# Mutating a nanobody against arsenate reductase

The target is arsenate reductase (glutaredoxin) from a Flavobacteriaceae bacterium.

Target sequence: MLIYHNPRCRKSREALDYLNQLNIDLSIILYLSNPLNKKNIIDLLSKLKIKAIDLVRKNELLWKSDYSKKILNEDEVISIIIDNPKLIERPVIEYKETAVIARPIEKLYDFLKNIKP

Starting nanobody, numbered sequentially along the chain: QVQLVESGGGLVQAGGSLRLACIASGRTDSIHFTAWFRQAPGKEREFVAAILLEDGSTYYGESVKGRFTISRDNAKNTVYLQMNRLKPEDTAVYFCAATNSGRVTVKEASSYNFWGQGTQVTVSS

In silico complex, binder last:
């Protein structure tokens, strides 16, 4: 099981703490220090079953100031995410071909019920 | 480019305590995780504890949870392992390990690319 983790984010730490207590094989991606490429983002969006715009933290100052009023296609949003990884909503939990954004934490609980660890 | 030196090992009676230290030198600003592994004679290496240096998150092996505490002093490039209520089963060589990888399976030794030489801990009955 894999978590895309931001150590400065309380929600990300809460999800990580919960997963750690489950005694599972957990891989941690520090995506702010280990940038994701285009293929990684496309694969993640497919597992999440969302569009790139739904992965964006729309409350970020950078997004509000530079992008929120523009009409952007899927590839443009993906490019913005690659260049600005802090825009990625977190935490993201991935297992095999599925993923969830654990906001609120109950989405993680539901995700874990629907998989066979 | 990273060197790890363990200290604090020794002989202690069952029920006693020891504190290990792992001092990092070299390119220490790139380290994300520091961990302790142990290896008893004739056994495979076992995960003991780890800490994520950025946020202080801690991880424990089941056999040591509640008895061992990992902590950090980032200003001194040092990670500590406080070992309480020691048992004869805790007898092993304890290795400090670290990684600069942004992708880590915390409990897997293969995720760690810097290793100390180890310090012996012996717990007598």
């Amino acid at each position: 099981m894999l978590i895309y983790h931001n150590p400065r984010c309380r929600k990300s730490r809460e999800a990580l703490d919960y997963l750690n207590q489950l005694n599972i094989d957990l891989s941690i991606i520090l995506y702010l220090s280990n940038p994701l490429n285009k293929k990684n983002i496309i694969d993640l969006l497919s597992k999440l079953k969302i569009k790139a715009i739904d992965l964006v933290r729309k409350n970020e100052l950078l997004w509000k100031s530079d992008y929120s009023k523009k009409i952007l296609n899927e590839d443009e949003v993906i490019s913005i995410i690659i260049d600005n990884p802090k825009l990625i909503e977190r935490p993201v939990i991935e297992y095999k071909e599925t993923a969830v954004i654990a906001r609120p934490i109950e989405k993680l609980y539901d995700f874990l019920k629907n998989i066979k660890p | 480019q990273v060197q790890l030196v363990e200290s604090g090992g020794g002989l202690v009676q069952a029920g006693g305590s020891l504190r290990l230290a792992c001092i990092a030198s070299g390119r220490t600003d790139s380290i994300h995780f520091t961990a302790w592994f142990r290896q008893a004679p004739g056994k495979e290496r076992e995960f003991v504890a780890a800490i994520l240096l950025e946020d202080g998150s801690t991880y424990y092996g089941e056999s040591v949870k509640g008895r061992f505490t990992i902590s950090r002093d980032n200003a001194k490039n040092t990670v500590y392992l406080q070992m309480n209520r020691l048992k004869p089963e805790d007898t092993a060589v304890y290795f400090c390990a670290a990684t600069n990888s942004g992708r880590v399976t915390v409990k897997e030794a293969s995720s760690y690319n810097f290793w100390g030489q180890g310090t012996q801990v012996t717990v007598s009955s």

Every structure and every change in binding described here is a computed prediction rather than a measurement.

## Trial 1: Position 102

With tryptophan in place of the binder's Gly102, in CDR3, predicted binding strength is lower than for the baseline, the starting nanobody.

Gly102 makes a backbone-to-backbone hydrogen bond with the target's Leu30. Tryptophan keeps that bond and adds packing against the target's Ile29 and Asn34, but elsewhere the binder's Glu62 stops packing on the target's Asn23, and its Lys107 loses a hydrogen bond to the same residue. Making room for the ring may unsettle the wider fit. The mutation is dropped.

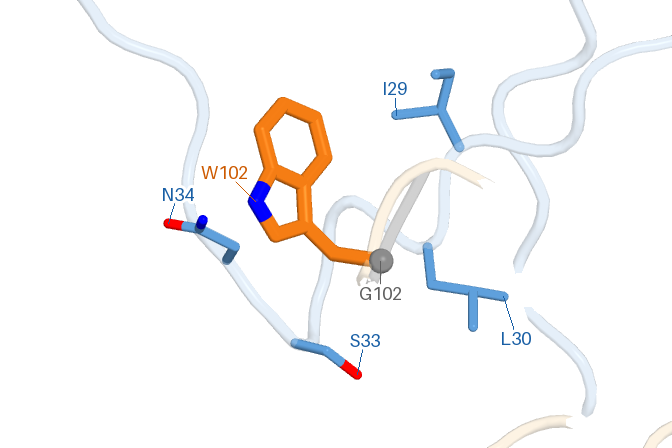
Tryptophan in place of Gly102, with the old residue in gray, the new one in orange and the target's Ile29, Leu30, Ser33 and Asn34 in blue. Here and below, any dashes link polar atoms that lie close in one sampled model; only those that persist from model to model count as bonds in the text.

## Trial 2: Positions 32, 102 and 109

When you put lysine in place of His32, alanine in place of Gly102 and serine in place of Ala109 in the binder, predicted affinity falls.

Lys32, in CDR1, lies against the target's Leu30 as histidine does. Ala102 retains the backbone bond and now touches the target's Asn34, while position 109 has no stable contact either way. Losing glycine could again be the cost, but the three effects cannot be separated. None is kept.

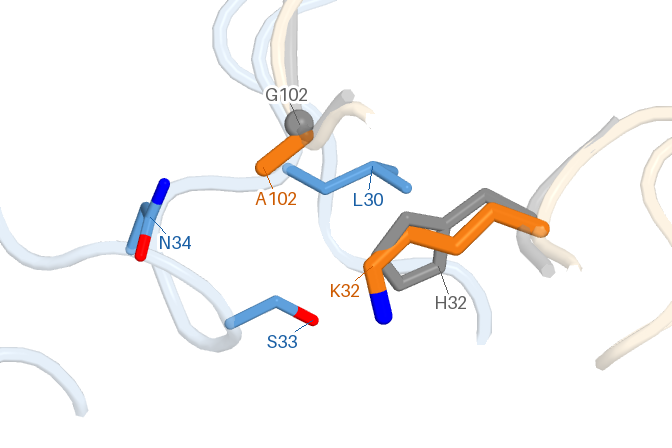
Alanine in place of Gly102 and lysine in place of His32, with the target's Leu30, Ser33 and Asn34.

## Trial 3: Position 104

With glycine in place of the binder's Val104, modelled binding is much worse.

Val104 pairs its backbone with Ile28, in a strand of the target, and the variant yields no reliable bound structure. Glycine can make the same hydrogen bond, but it is far more flexible than valine, whose branched side chain favors an extended backbone. Valine probably holds this part of CDR3 in shape for pairing, and it stays.

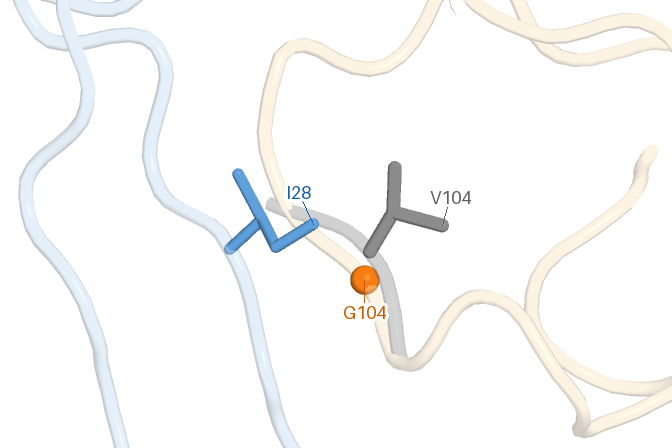
Glycine in place of Val104, with the target's Ile28.

## Trial 4: Position 102

Predicted binding strength with leucine in place of the binder's Gly102 is far below the baseline's.

No trustworthy complex emerges, so the fate of the bond to the target's Leu30 is unknown. The site may be cramped, or may need a backbone shape that glycine adopts most easily. The contacts do not explain why leucine fares worse than the larger tryptophan. Glycine remains.

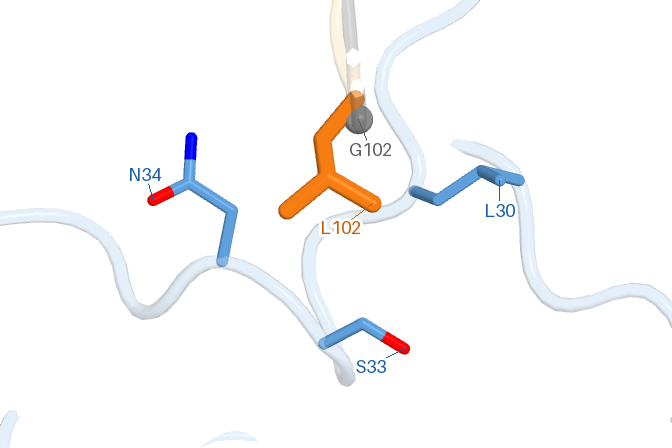
Leucine in place of Gly102, with the target's Leu30, Ser33 and Asn34.

## Trial 5: Positions 52 and 54

When you put aspartate in place of Leu52 and tyrosine in place of Glu54 in the binder's CDR2, computed affinity falls sharply.

In the baseline, Leu52 rests on the target's Pro7 and Leu30, and Glu54 also touches Pro7. The variant cannot be placed on the target with confidence. Burying a charge against these nonpolar residues is plausibly costly, though the bulky tyrosine could contribute too. Both mutations are discarded.

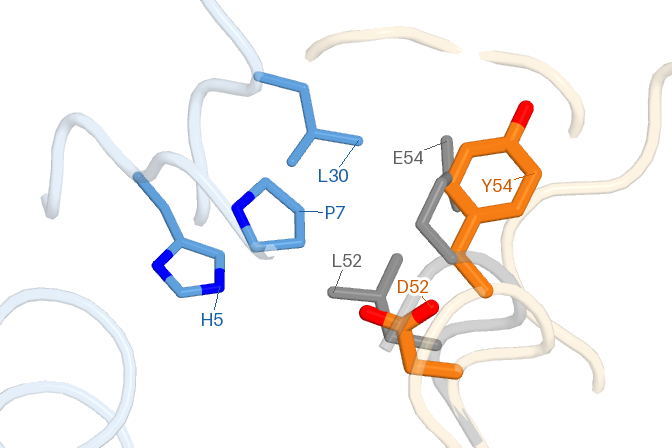
Tyrosine in place of Glu54 and aspartate in place of Leu52, with the target's His5, Pro7 and Leu30.

## Trial 6: Position 102

With aspartate in place of the binder's Gly102, predicted binding is worse.

The backbone bond to the target's Leu30 survives, and the new side chain meets the target's Asn34. Aromatic, aliphatic and acidic replacements have each lowered the prediction on their own, which suggests that the advantage lies in having no side chain here. The baseline is unchanged.

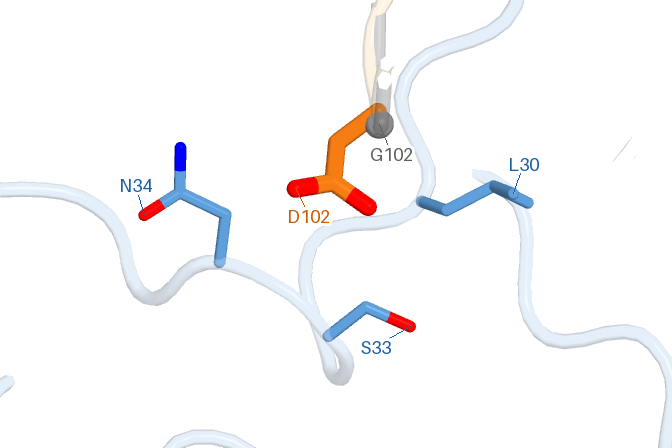
Aspartate in place of Gly102, with the target's Leu30, Ser33 and Asn34.

## Trial 7: Position 101

Binding strength with asparagine in place of the binder's Ser101 is predicted to be about level with the baseline.

Neither residue makes a lasting contact with the target, so a swap between small polar side chains probably matters little. The binder's Glu108 no longer sits close to the target's like-charged Asp25, but this brings no clear benefit. Serine is retained.

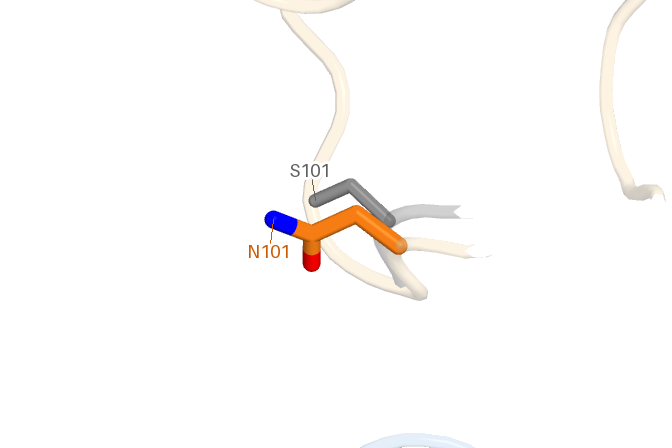
Asparagine in place of Ser101, with no target residue near enough to be drawn.

## Trial 8: Positions 52 and 102

When you put phenylalanine in place of Leu52 and aspartate in place of Gly102 in the binder, predicted affinity drops steeply.

Both original residues contact the target's Leu30, and the variant has no dependable binding arrangement. Asp102 alone costs less, so Phe52 appears to add to the damage, at least in this pairing. Its rigid ring may not fit where leucine packs on the target's Pro7 and Leu30. Neither mutation goes forward.

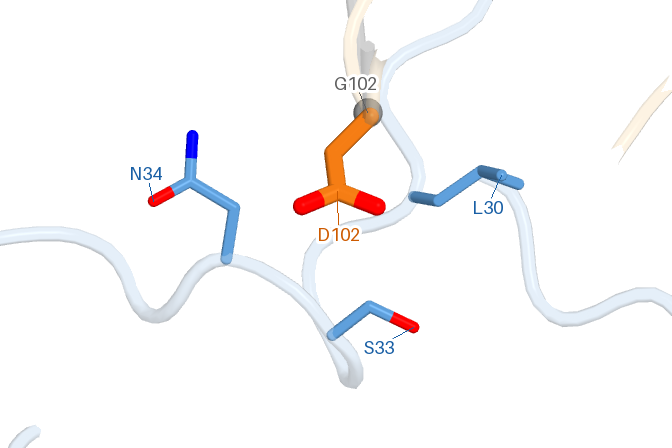
Aspartate in place of Gly102, with the target's Leu30, Ser33 and Asn34.

## Trial 9: Positions 104, 106 and 107

With proline in place of Val104, tyrosine in place of Val106 and alanine in place of Lys107 in the binder, computed binding is much worse.

In the baseline, Val104 bonds to the backbone of the target's Ile28, Val106 packs against that residue, and Lys107 hydrogen-bonds to the target's Asn23. The variant gives no credible complex. Proline lacks the amide hydrogen used in strand pairing, tyrosine may crowd the site, and alanine cannot make lysine's side-chain bond. Any of these could be responsible, and all three are set aside.

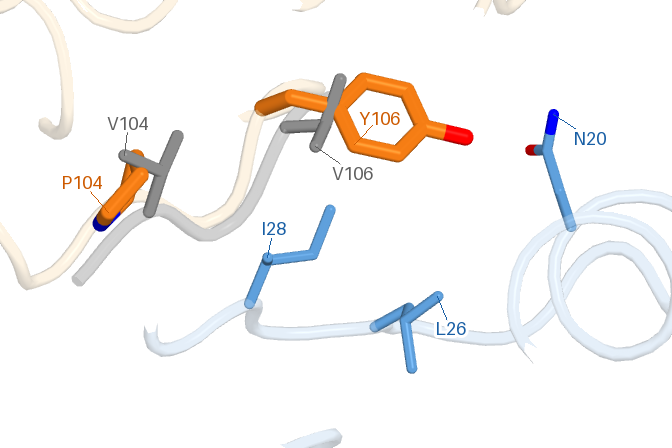
Tyrosine in place of Val106 and proline in place of Val104, overlaid on the baseline's pose with the target's Asn20, Leu26 and Ile28.

## Trial 10: Position 103

Predicted binding strength with tyrosine in place of the binder's Arg103 is higher than for the baseline.

Arginine packs only on the target's Ile29, whereas tyrosine covers Leu2, Ser27 and Ile29. A flat, uncharged ring probably suits this largely nonpolar strand surface better than a flexible, charged chain. The gain comes even though the binder's Lys107 loses its bond to the target's Asn23. This variant becomes the baseline.

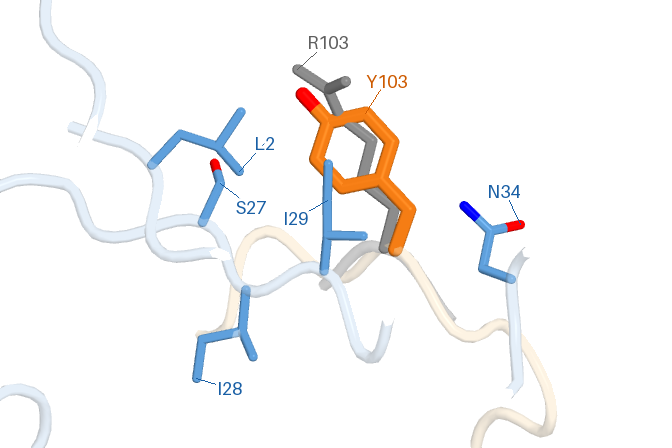
Tyrosine in place of Arg103, with the target's Leu2, Ser27, Ile28, Ile29 and Asn34.

## Trial 11: Position 108

When you put arginine in place of the binder's Glu108, predicted affinity roughly holds.

Glu108 has no persistent contact in this baseline, while arginine forms a salt bridge with Asp25, in a target loop. Surface salt bridges often yield little, because both charges already interact well with water, and that may be the case here. The mutation is not adopted.

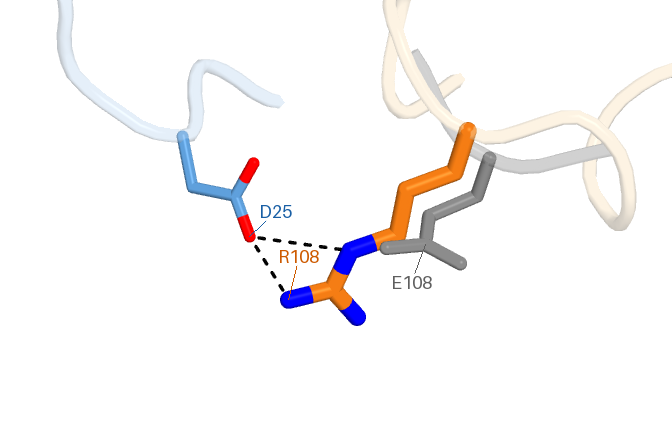
Arginine in place of Glu108, with the target's Asp25.

## Trial 12: Position 33

With asparagine in place of the binder's Phe33, in CDR1, modelled binding is far worse.

Phe33 packs against the target's Ile28, and without it no convincing bound structure is found. A small polar amide likely cannot replace the ring's hydrophobic cover, and the ring may also support the binder's neighboring loops. Phenylalanine stays.

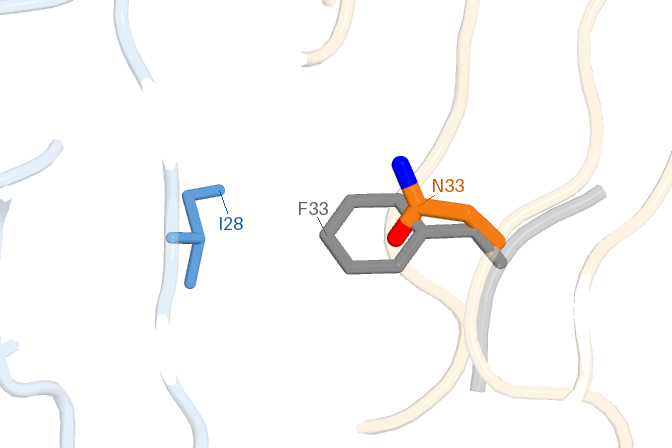
Asparagine in place of Phe33, with the target's Ile28.

## Trial 13: Positions 59 and 103

Binding strength with arginine in place of the binder's Tyr59 and glycine in place of its Tyr103 is predicted to be far higher than for the baseline.

Tyr59, in CDR2, touches the target's Asn20 and Ile28. Arginine lies along Asn20, Ile24 and Leu26 and hydrogen-bonds to the backbone of Leu22 and Ile24, in the loop following a target helix. Its long chain, tipped with hydrogen-bond donors, is well suited to reaching backbone carbonyls. Gly103 gives up the ring's packing and only grazes the target's Ile28, Ile29 and Asn34.

Elsewhere, the binder's Phe33 and Ser57 gain packing on the target's Leu30 and Leu16, respectively, and its framework Lys65 bonds to the backbone of the target's Gln21. The contacts point toward Arg59 as the source of the gain, although it is not tested alone. Both mutations enter the baseline.

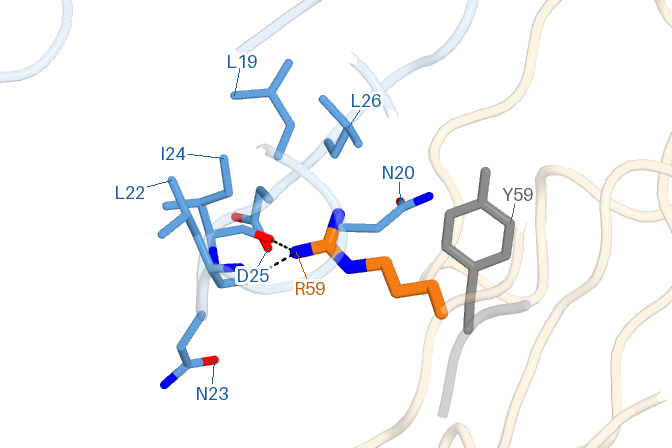
Arginine in place of Tyr59, with the target's Leu19, Asn20 and the stretch from Leu22 to Leu26.

## Trial 14: Positions 52, 57 and 102

When you put alanine in place of Leu52, asparagine in place of Ser57 and aspartate in place of Gly102 in the binder, computed affinity falls a long way.

In the baseline, Leu52 and Gly102 both engage the target's Leu30, and Ser57 sits against its Leu16. The variant's placement is too uncertain to read contacts from. Alanine offers less nonpolar surface, asparagine needs more room, and Asp102 has already proved unfavorable alone, but their shares of this loss are unknown. None is carried forward.

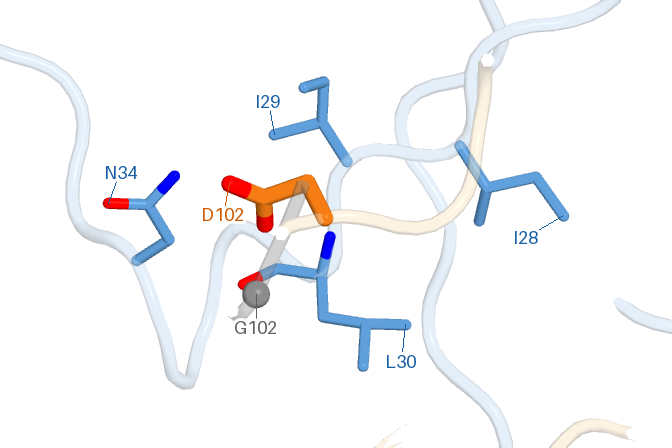
Aspartate in place of Gly102, overlaid on the baseline's pose with the target's Ile28, Ile29, Leu30 and Asn34.

## Trial 15: Positions 29, 103 and 108

With serine in place of Asp29, tyrosine in place of Gly103 and arginine in place of Glu108 in the binder, predicted binding is better.

The binder's position 29, in CDR1, has no stable contact before or after. Tyr103 restores packing on the target's Leu2, Ser27 and Ile29, and Arg108 forms the salt bridge with the target's Asp25. Earlier single mutations make tyrosine the likeliest contributor, but this trial does not isolate it. All three are kept.

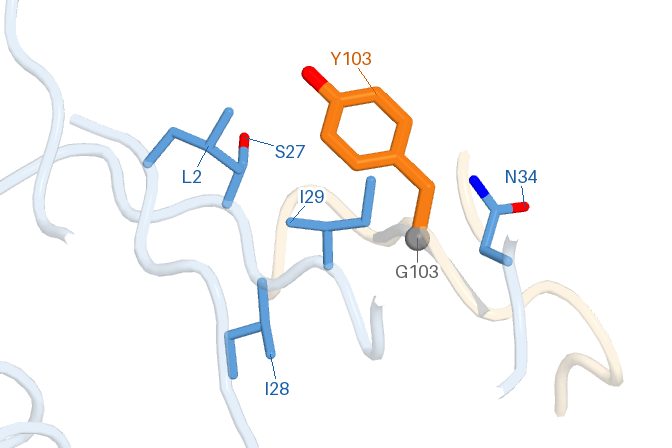
Tyrosine in place of Gly103, with the target's Leu2, Ser27, Ile28, Ile29 and Asn34.

## The best design

The design from trial 15 is the best overall. It carries Ser29, Arg59, Tyr103 and Arg108, has a confidently modelled interface, and is predicted to bind far more strongly than the starting nanobody.

Its sequence: QVQLVESGGGLVQAGGSLRLACIASGRTSSIHFTAWFRQAPGKEREFVAAILLEDGSTRYGESVKGRFTISRDNAKNTVYLQMNRLKPEDTAVYFCAATNSGYVTVKRASSYNFWGQGTQVTVSS

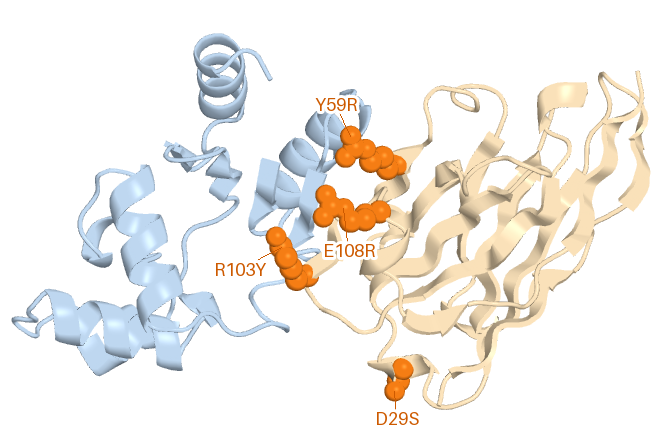
The final complex, with the target in pale blue, the binder in pale orange and the side chains that differ from the start as orange spheres.

## What this target wants from a binder

The predictions favor a CDR3 that runs alongside the target's strand, with the binder's Gly102, Val104 and Val106 bonding backbone to backbone with the target's Leu30, Ile28 and Leu26. Glycine is preferred at 102, strand-forming valine at 104, and an aromatic ring at 103 to cover the target's Leu2, Ser27 and Ile29.

They also favor hydrophobic cover for the target's Ile28 and Leu30, supplied by the binder's Phe33 and Leu52. At binder position 59, a long hydrogen-bond donor such as arginine appears to suit the backbone of the target's Leu22 and Ile24. Side-chain hydrogen bonds from the binder's Asp55 and Thr105 to the target's His5 and Ser27 appear in both the starting and final designs, but are untested.

The changes to avoid are a side chain at 102, glycine at 104 and a small polar residue at 33. Replacing Leu52 also looks risky, though it is only tried in combinations. Extra contacts alone do not assure a predicted gain: the salt bridge to the target's Asp25 is about neutral by itself, and every variant that adds a side chain against the target's Asn34 from position 102 fares worse.